Researcher: The target is adenylate kinase from Prochlorococcus marinus: MKKHILFLGAPGAGKGTQAELISQSNSYLHLSTGELLRKEIEMNTALGIQVKDIMNRGELVSDELVLKIVRQNLVKDNKGWILDGYPRNLSQANSLNEVLNEINQPLELVFYLDIPEEVLIKRLLLRGRKDDTEETIRTRVDIYKKTTEPLIQYFKDLSLIEYIDADRDLKTISSDIKQKMA

The starting binder is: MSKAKEVMLEIYSKLVPQGGDEKVWDVIDEFFKDRNVEDMSDEEIKKLEKDIYKEVVKRLLEEAEENQ

Here is the predicted structure of the unmutated complex.
């Protein structure tokens, strides 16, 4: 059973829903970098205090600090984990792999939740915010694809990537993911 | 790629790991509304990027505080 999982997918592809379903069925950690940052701040941890201080100055939290928070959560005992939301570019992907190798928890599988662009746009229009237009949604999808294409190639070159047809019902998608994790 | 999309790409890639897709796009849409980025100088674009970064970070901090 693969234990160290990364999910890639456009907004609207069902990435978070699938990550949560798989993590619950396997008792894996579901790690979202945005949620980890918020949790550190809420709990006033040492790292949360640093994050809050940086944010109070109107500055971005560095990738180094984000990865310290990820590392802190992964060095705890776990049965496995699913990472979501990071990396979003090649520099981050390289930094992530370095940290994961240092703690002896290398990525084992990267799922790319694949949806035809036309299907994704229709989903986002139907479920989008009240003021979303087709033009706005197409721009977001285009930007997402441009950020993701290099990541897909990076993980393909490492022989980690598995494509999941995400234009199917939730149970079919989840079953496919579980089988590929075996 | 247009100048506007290049600016969006830079902002998106830096902020999304921290802010999530929805919040980052909300702020980008607000700041790009009624602007013609293609006509902006490099200096004006740098200020736009900085202002967007500040707004996203501000919203993240507000969300994390008890009295959000």

All structures and binding effects here are predictions, not measurements.

What do the binder replacements Y12→F, L60→W and L61→E do?

Modeller: Predicted affinity falls sharply, so the starting binder remains the reference. Lacking a hydroxyl, F12 loses the hydrogen bond to target R88. W60 spreads over target L37, R38 and I41, and E61 pairs with target K52, so the contacts show no clear culprit.

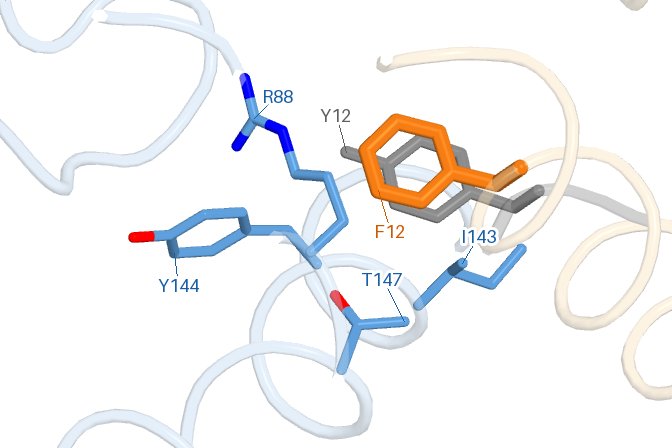
Y12→F near target R88 and I143, with the old side chain gray, the new orange and target residues blue. Here and below, any dashes link polar atoms that lie close in one sampled model; the text follows the consensus of the predictions, so the two can differ.

Researcher: What about L9→T, P17→A and Q18→E?

Modeller: They are predicted to weaken binding greatly. Position 17 loses its backbone hydrogen bond to target T33. Position 18 leaves target L37 and V61 and sits near E35 and D84, which may repel its new charge.

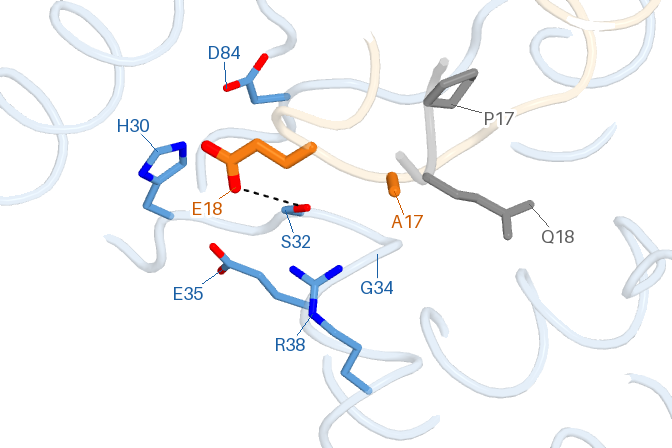
Q18→E and P17→A near target S32, E35 and D84, with the old binder overlaid on the new pose.

Researcher: And Y12→I, W25→D and L61→E?

Modeller: Predicted affinity decreases steeply. Both original rings lay against target I143, so losing that hydrophobic cover may hurt, but this variant cannot be placed reliably enough to read its contacts.

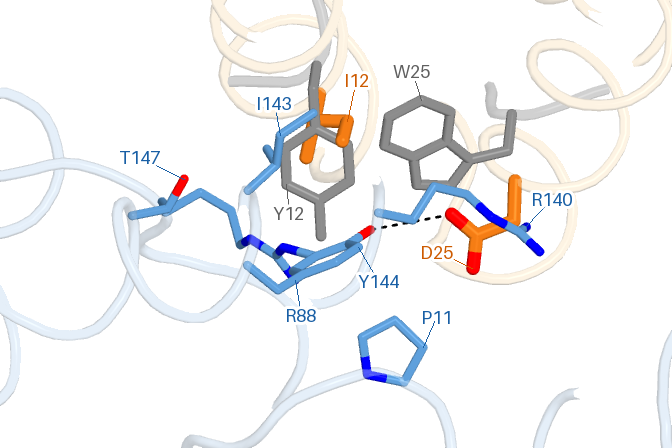
Y12→I and W25→D with target R88, R140 and I143.

Researcher: How do V16→Q, L60→I and A64→H fare?

Modeller: There is a large fall in predicted affinity. Q16 adds a hydrogen bond to target R88, I60 stays on target M55, and H64 reaches target R38. Binder M8 and L9 slip off target T139 and I143 respectively, which may outweigh those gains.

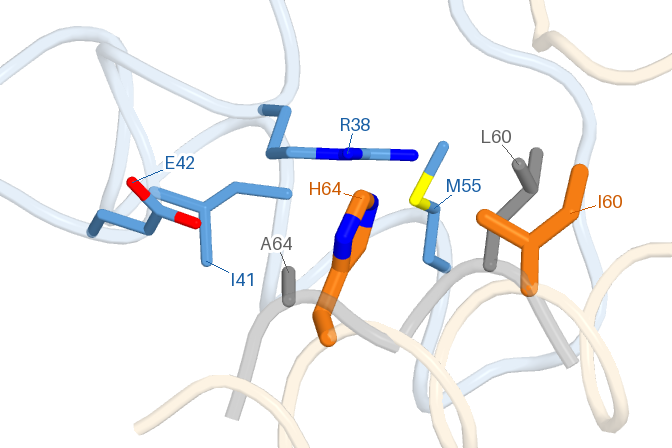
A64→H and L60→I near target R38, I41 and M55.

Researcher: What happens with Q18→L, V57→A and L60→M?

Modeller: Predicted affinity barely moves, and the reference stands. L18 still nestles against target L37 and V61, though it cannot make glutamine's hydrogen bond to the V61 backbone. A57 and M60 both keep hydrophobic contact with target M55.

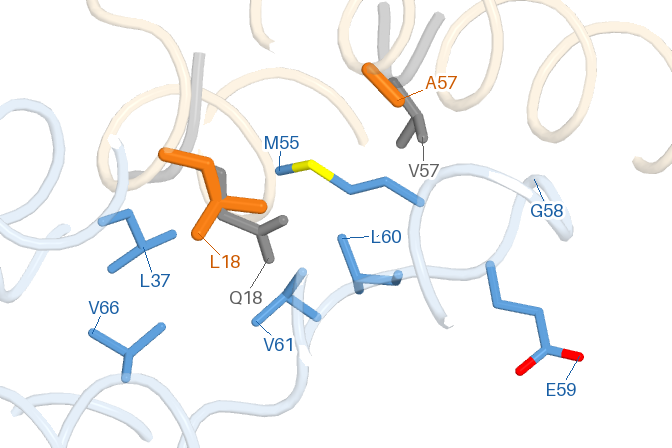
Q18→L and V57→A near target L37, M55 and V61.

Researcher: And K5→T, V16→I and D29→Q?

Modeller: Predicted affinity falls a long way. I16 stays against target R88, but T5 loses the salt bridge to target D142, and Q29 those to target R129 and R140. Removing charge pairs from two binder helices at once plausibly loosens the interface.

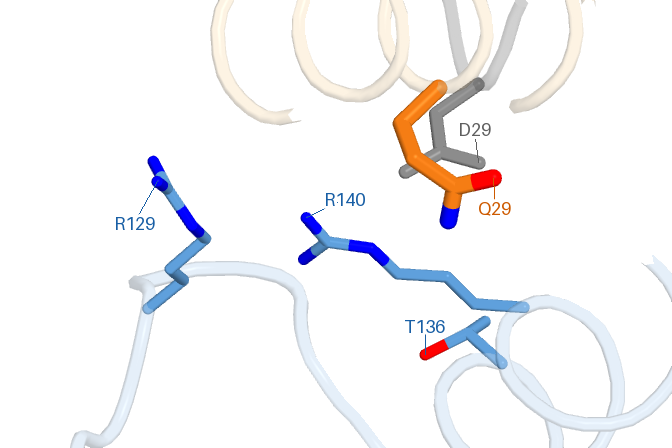
D29→Q near target R129, T136 and R140.

Researcher: What of M8→W, Y12→S and D29→Y?

Modeller: This set is predicted to weaken binding substantially. Small S12 gives up tyrosine's contacts with target R88, I143 and T147, and Y29 trades salt bridges for a hydrogen bond to the target D131 backbone. W8 lies on target R140 and I143, apparently without compensating.

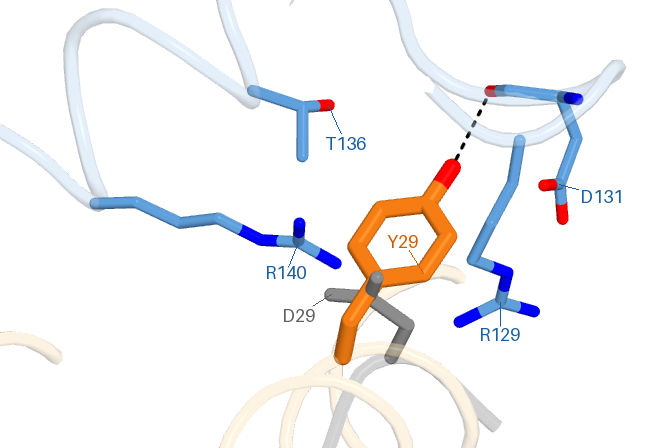
D29→Y near target R129, D131 and T136.

Researcher: How about Y12→F, S13→T and Y53→Q?

Modeller: Predicted affinity rises, and this variant becomes the reference. Q53 keeps contact with target L60 while its amide adds a hydrogen bond to the backbone of target G58, a possible source of the gain. F12 retains target I143 and T147, and T13 only grazes T147. Tyrosine's bond to target R88 therefore looks dispensable.

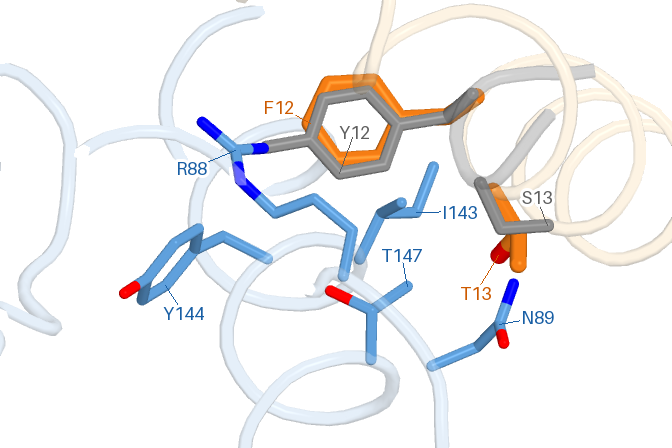
Y12→F and S13→T near target R88, I143 and T147.

Researcher: On that reference, what do D29→F, E30→D and L60→M do?

Modeller: They leave predicted affinity about level and are not kept. F29 swaps its salt bridges for packing against target R129, D131 and T136. D30 takes over the pairing with R129, perhaps offsetting the loss, while M60 stays on target M55.

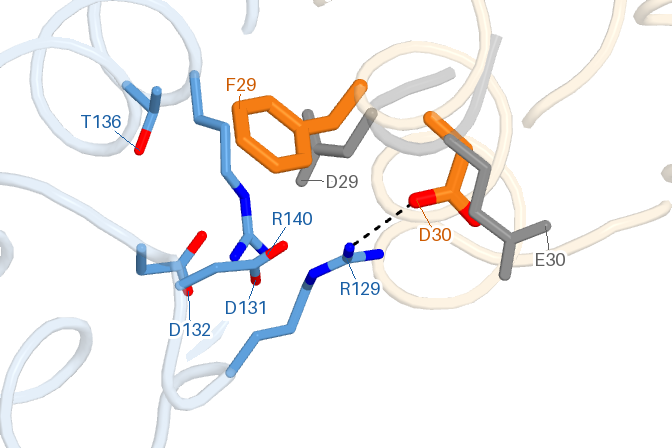
D29→F and E30→D near target R129, D131 and T136.

Researcher: And E30→D and L60→M with V57→G?

Modeller: Predicted affinity is essentially unchanged, as is the reference. Glycine surrenders most of valine's contact with target M55, G58 and E59. M60 extends to target R38 and D30 pairs with target R129, so gains and losses may cancel.

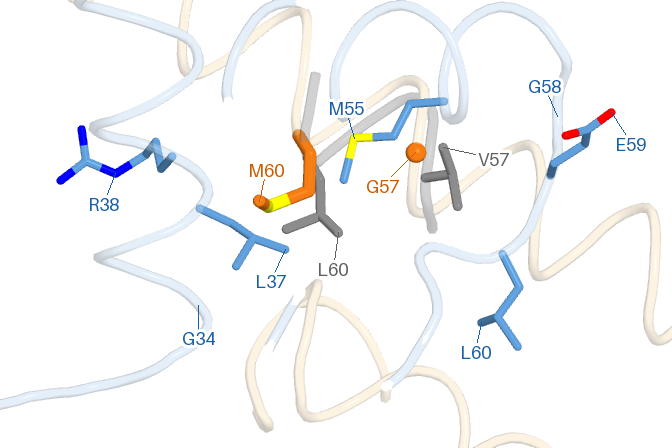
L60→M and V57→G near target R38, M55 and G58.

Researcher: What if V57→G and L60→M come with W25→M?

Modeller: Predicted affinity increases, and all three enter the reference. M25 keeps tryptophan's contacts with target R140 and I143 and adds Y144, while G57 and M60 behave as before. The previous variant differs only at positions 25 and 30, which suggests that flexible methionine fits this target helix better than the rigid ring.

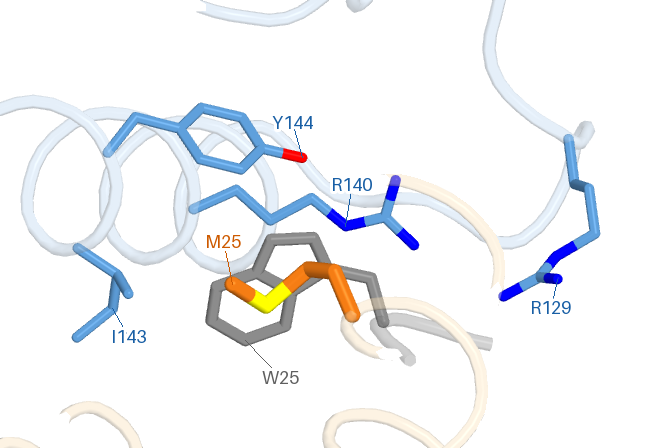
W25→M near target R140, I143 and Y144.

Researcher: What follows from M8→I, L9→V and N67→Y?

Modeller: Predicted affinity decreases. I8 loses target T139, V9 loses target K146, and binder F12 comes off target I143 and T147, although Y67 gains target R38. Shorter, beta-branched side chains may seat the binder's first helix less well.

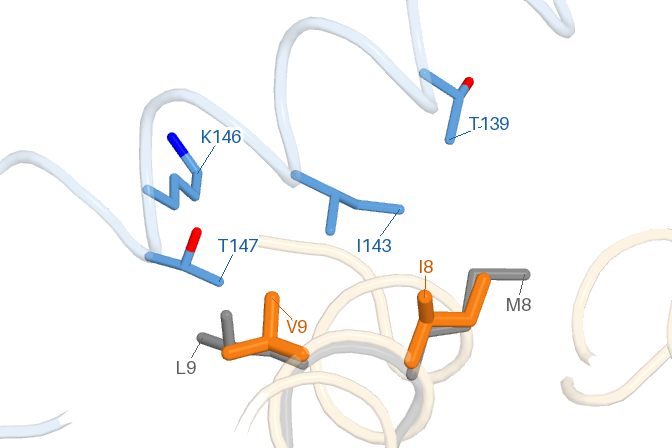
L9→V and M8→I near target T139, I143 and K146.

Researcher: And P17→N, E22→D and Q53→Y?

Modeller: Together they are predicted to weaken binding. N17 hydrogen-bonds to target Q92 but loses proline's packing against target V66 and Y86. The shorter D22 drops the salt bridge to target R127, and Y53 forfeits the bond to target G58. Any of these could matter.

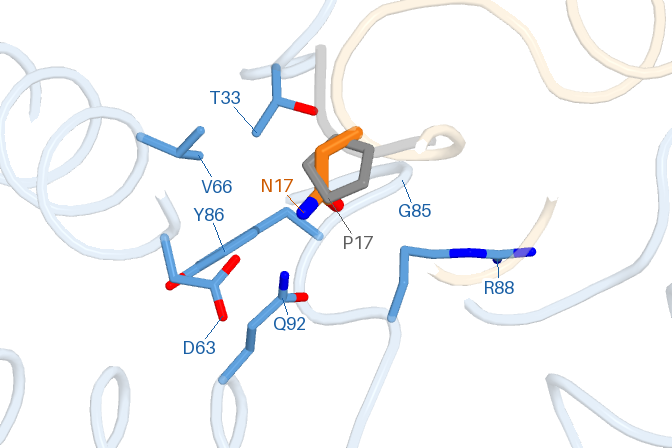
P17→N near target T33, Y86 and Q92.

Researcher: How do K5→G, D29→Q and K54→Y compare?

Modeller: Predicted affinity falls. G5 cannot pair with target D142, and Q29 offers target R140 a hydrogen bond in place of a salt bridge. Y54 still touches target G58, so lost charge pairing again seems the likelier cause.

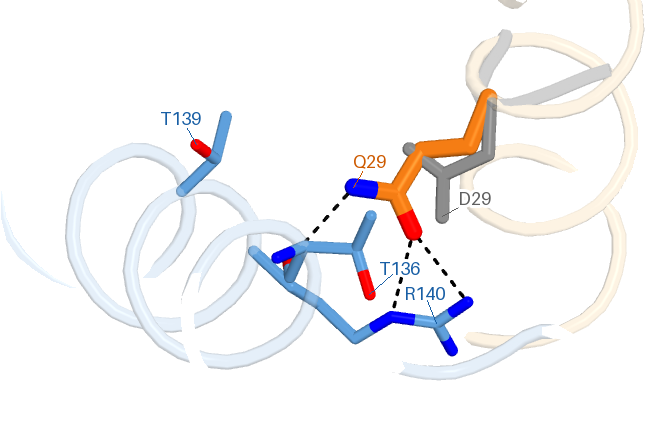
D29→Q near target T136, T139 and R140.

Researcher: What about V16→S, D39→A and E63→L?

Modeller: These are predicted to strengthen binding and are carried into the reference. S16 has less contact with target R88 than valine had, while binder P17 now rests against it. Position 39 still has no stable partner, and 63 still only brushes target R38 and E42. The contacts don't explain the gain.

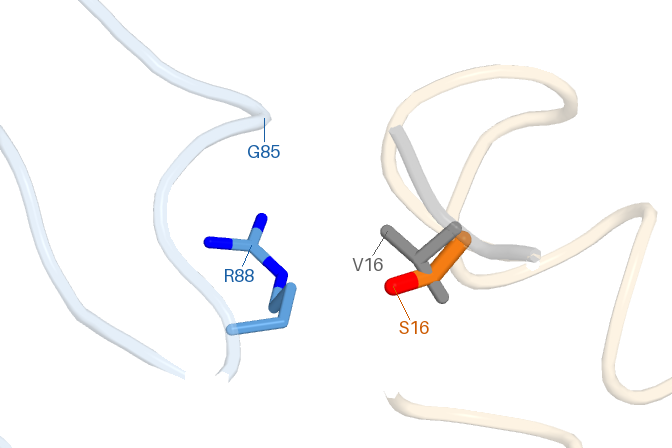
V16→S near target G85 and R88.

Researcher: And D29→F, E30→D and L63→E?

Modeller: Predicted affinity holds about steady, so the reference stays. F29 exchanges the salt bridge with target R140 for packing against T136, T139 and R140, perhaps an even trade. D30 preserves the pairing with target R129, and position 63 remains peripheral.

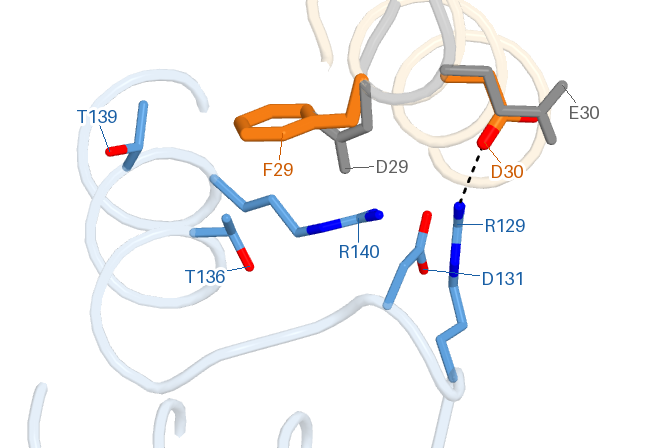
D29→F and E30→D near target R129, T136 and R140.

Researcher: What do M1→D, M25→S and G57→K do?

Modeller: Predicted affinity decreases sharply. S25 hydrogen-bonds to target Y144 but loses methionine's contact with R140. D1 pairs with target K146 yet sits near acidic D142. Reduced hydrophobic bulk and charge repulsion may outweigh K57's new bonds to the backbone of target G58 and E59.

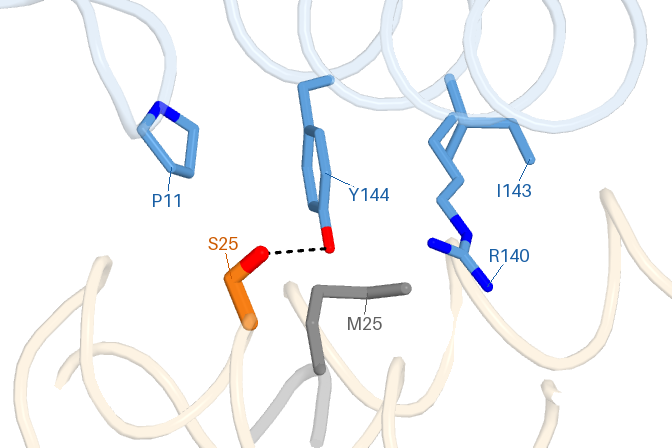
M25→S near target P11, R140 and Y144.

Researcher: Which design is best overall?

Modeller: The one carrying Y12→F, S13→T, V16→S, W25→M, D39→A, Y53→Q, V57→G, L60→M and E63→L, with predicted affinity far above the start: MSKAKEVMLEIFTKLSPQGGDEKVMDVIDEFFKDRNVEAMSDEEIKKLEKDIQKEVGKRMLELAEENQ

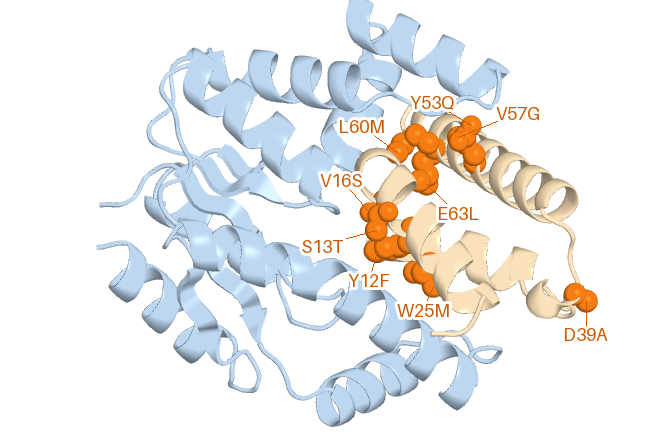
The final complex, with the target pale blue, the binder pale orange and changed side chains as orange spheres.

Researcher: What does this target want from a binder?

Modeller: Replacements came in groups, so single-position preferences are inferences. The predictions favor substantial hydrophobic side chains against the target helix spanning T139 to T147, supplied by binder M8, L9, F12 and M25. They also favor complementary charges: binder K5 for target D142, and acids at binder 21, 22, 26, 29 and 30 for target K15, R88, R127, R129 and R140. Phenylalanine at 29 is tolerated alongside D30.

Elsewhere, they favor binder P17 against target T33 and Y86, an uncharged residue at 18 beside target V61, Q53 bonding to the target G58 backbone, and M60 and L61 covering target M55. Small residues suffice at binder 16 and 57.

The changes to avoid, each seen only in variants with lower predicted affinity, are small polar residues at binder 12 or 25, beta-branched ones at 8 or 9, glutamate at 18 or 61, loss of P17, and removing the charges at 5 and 29 together.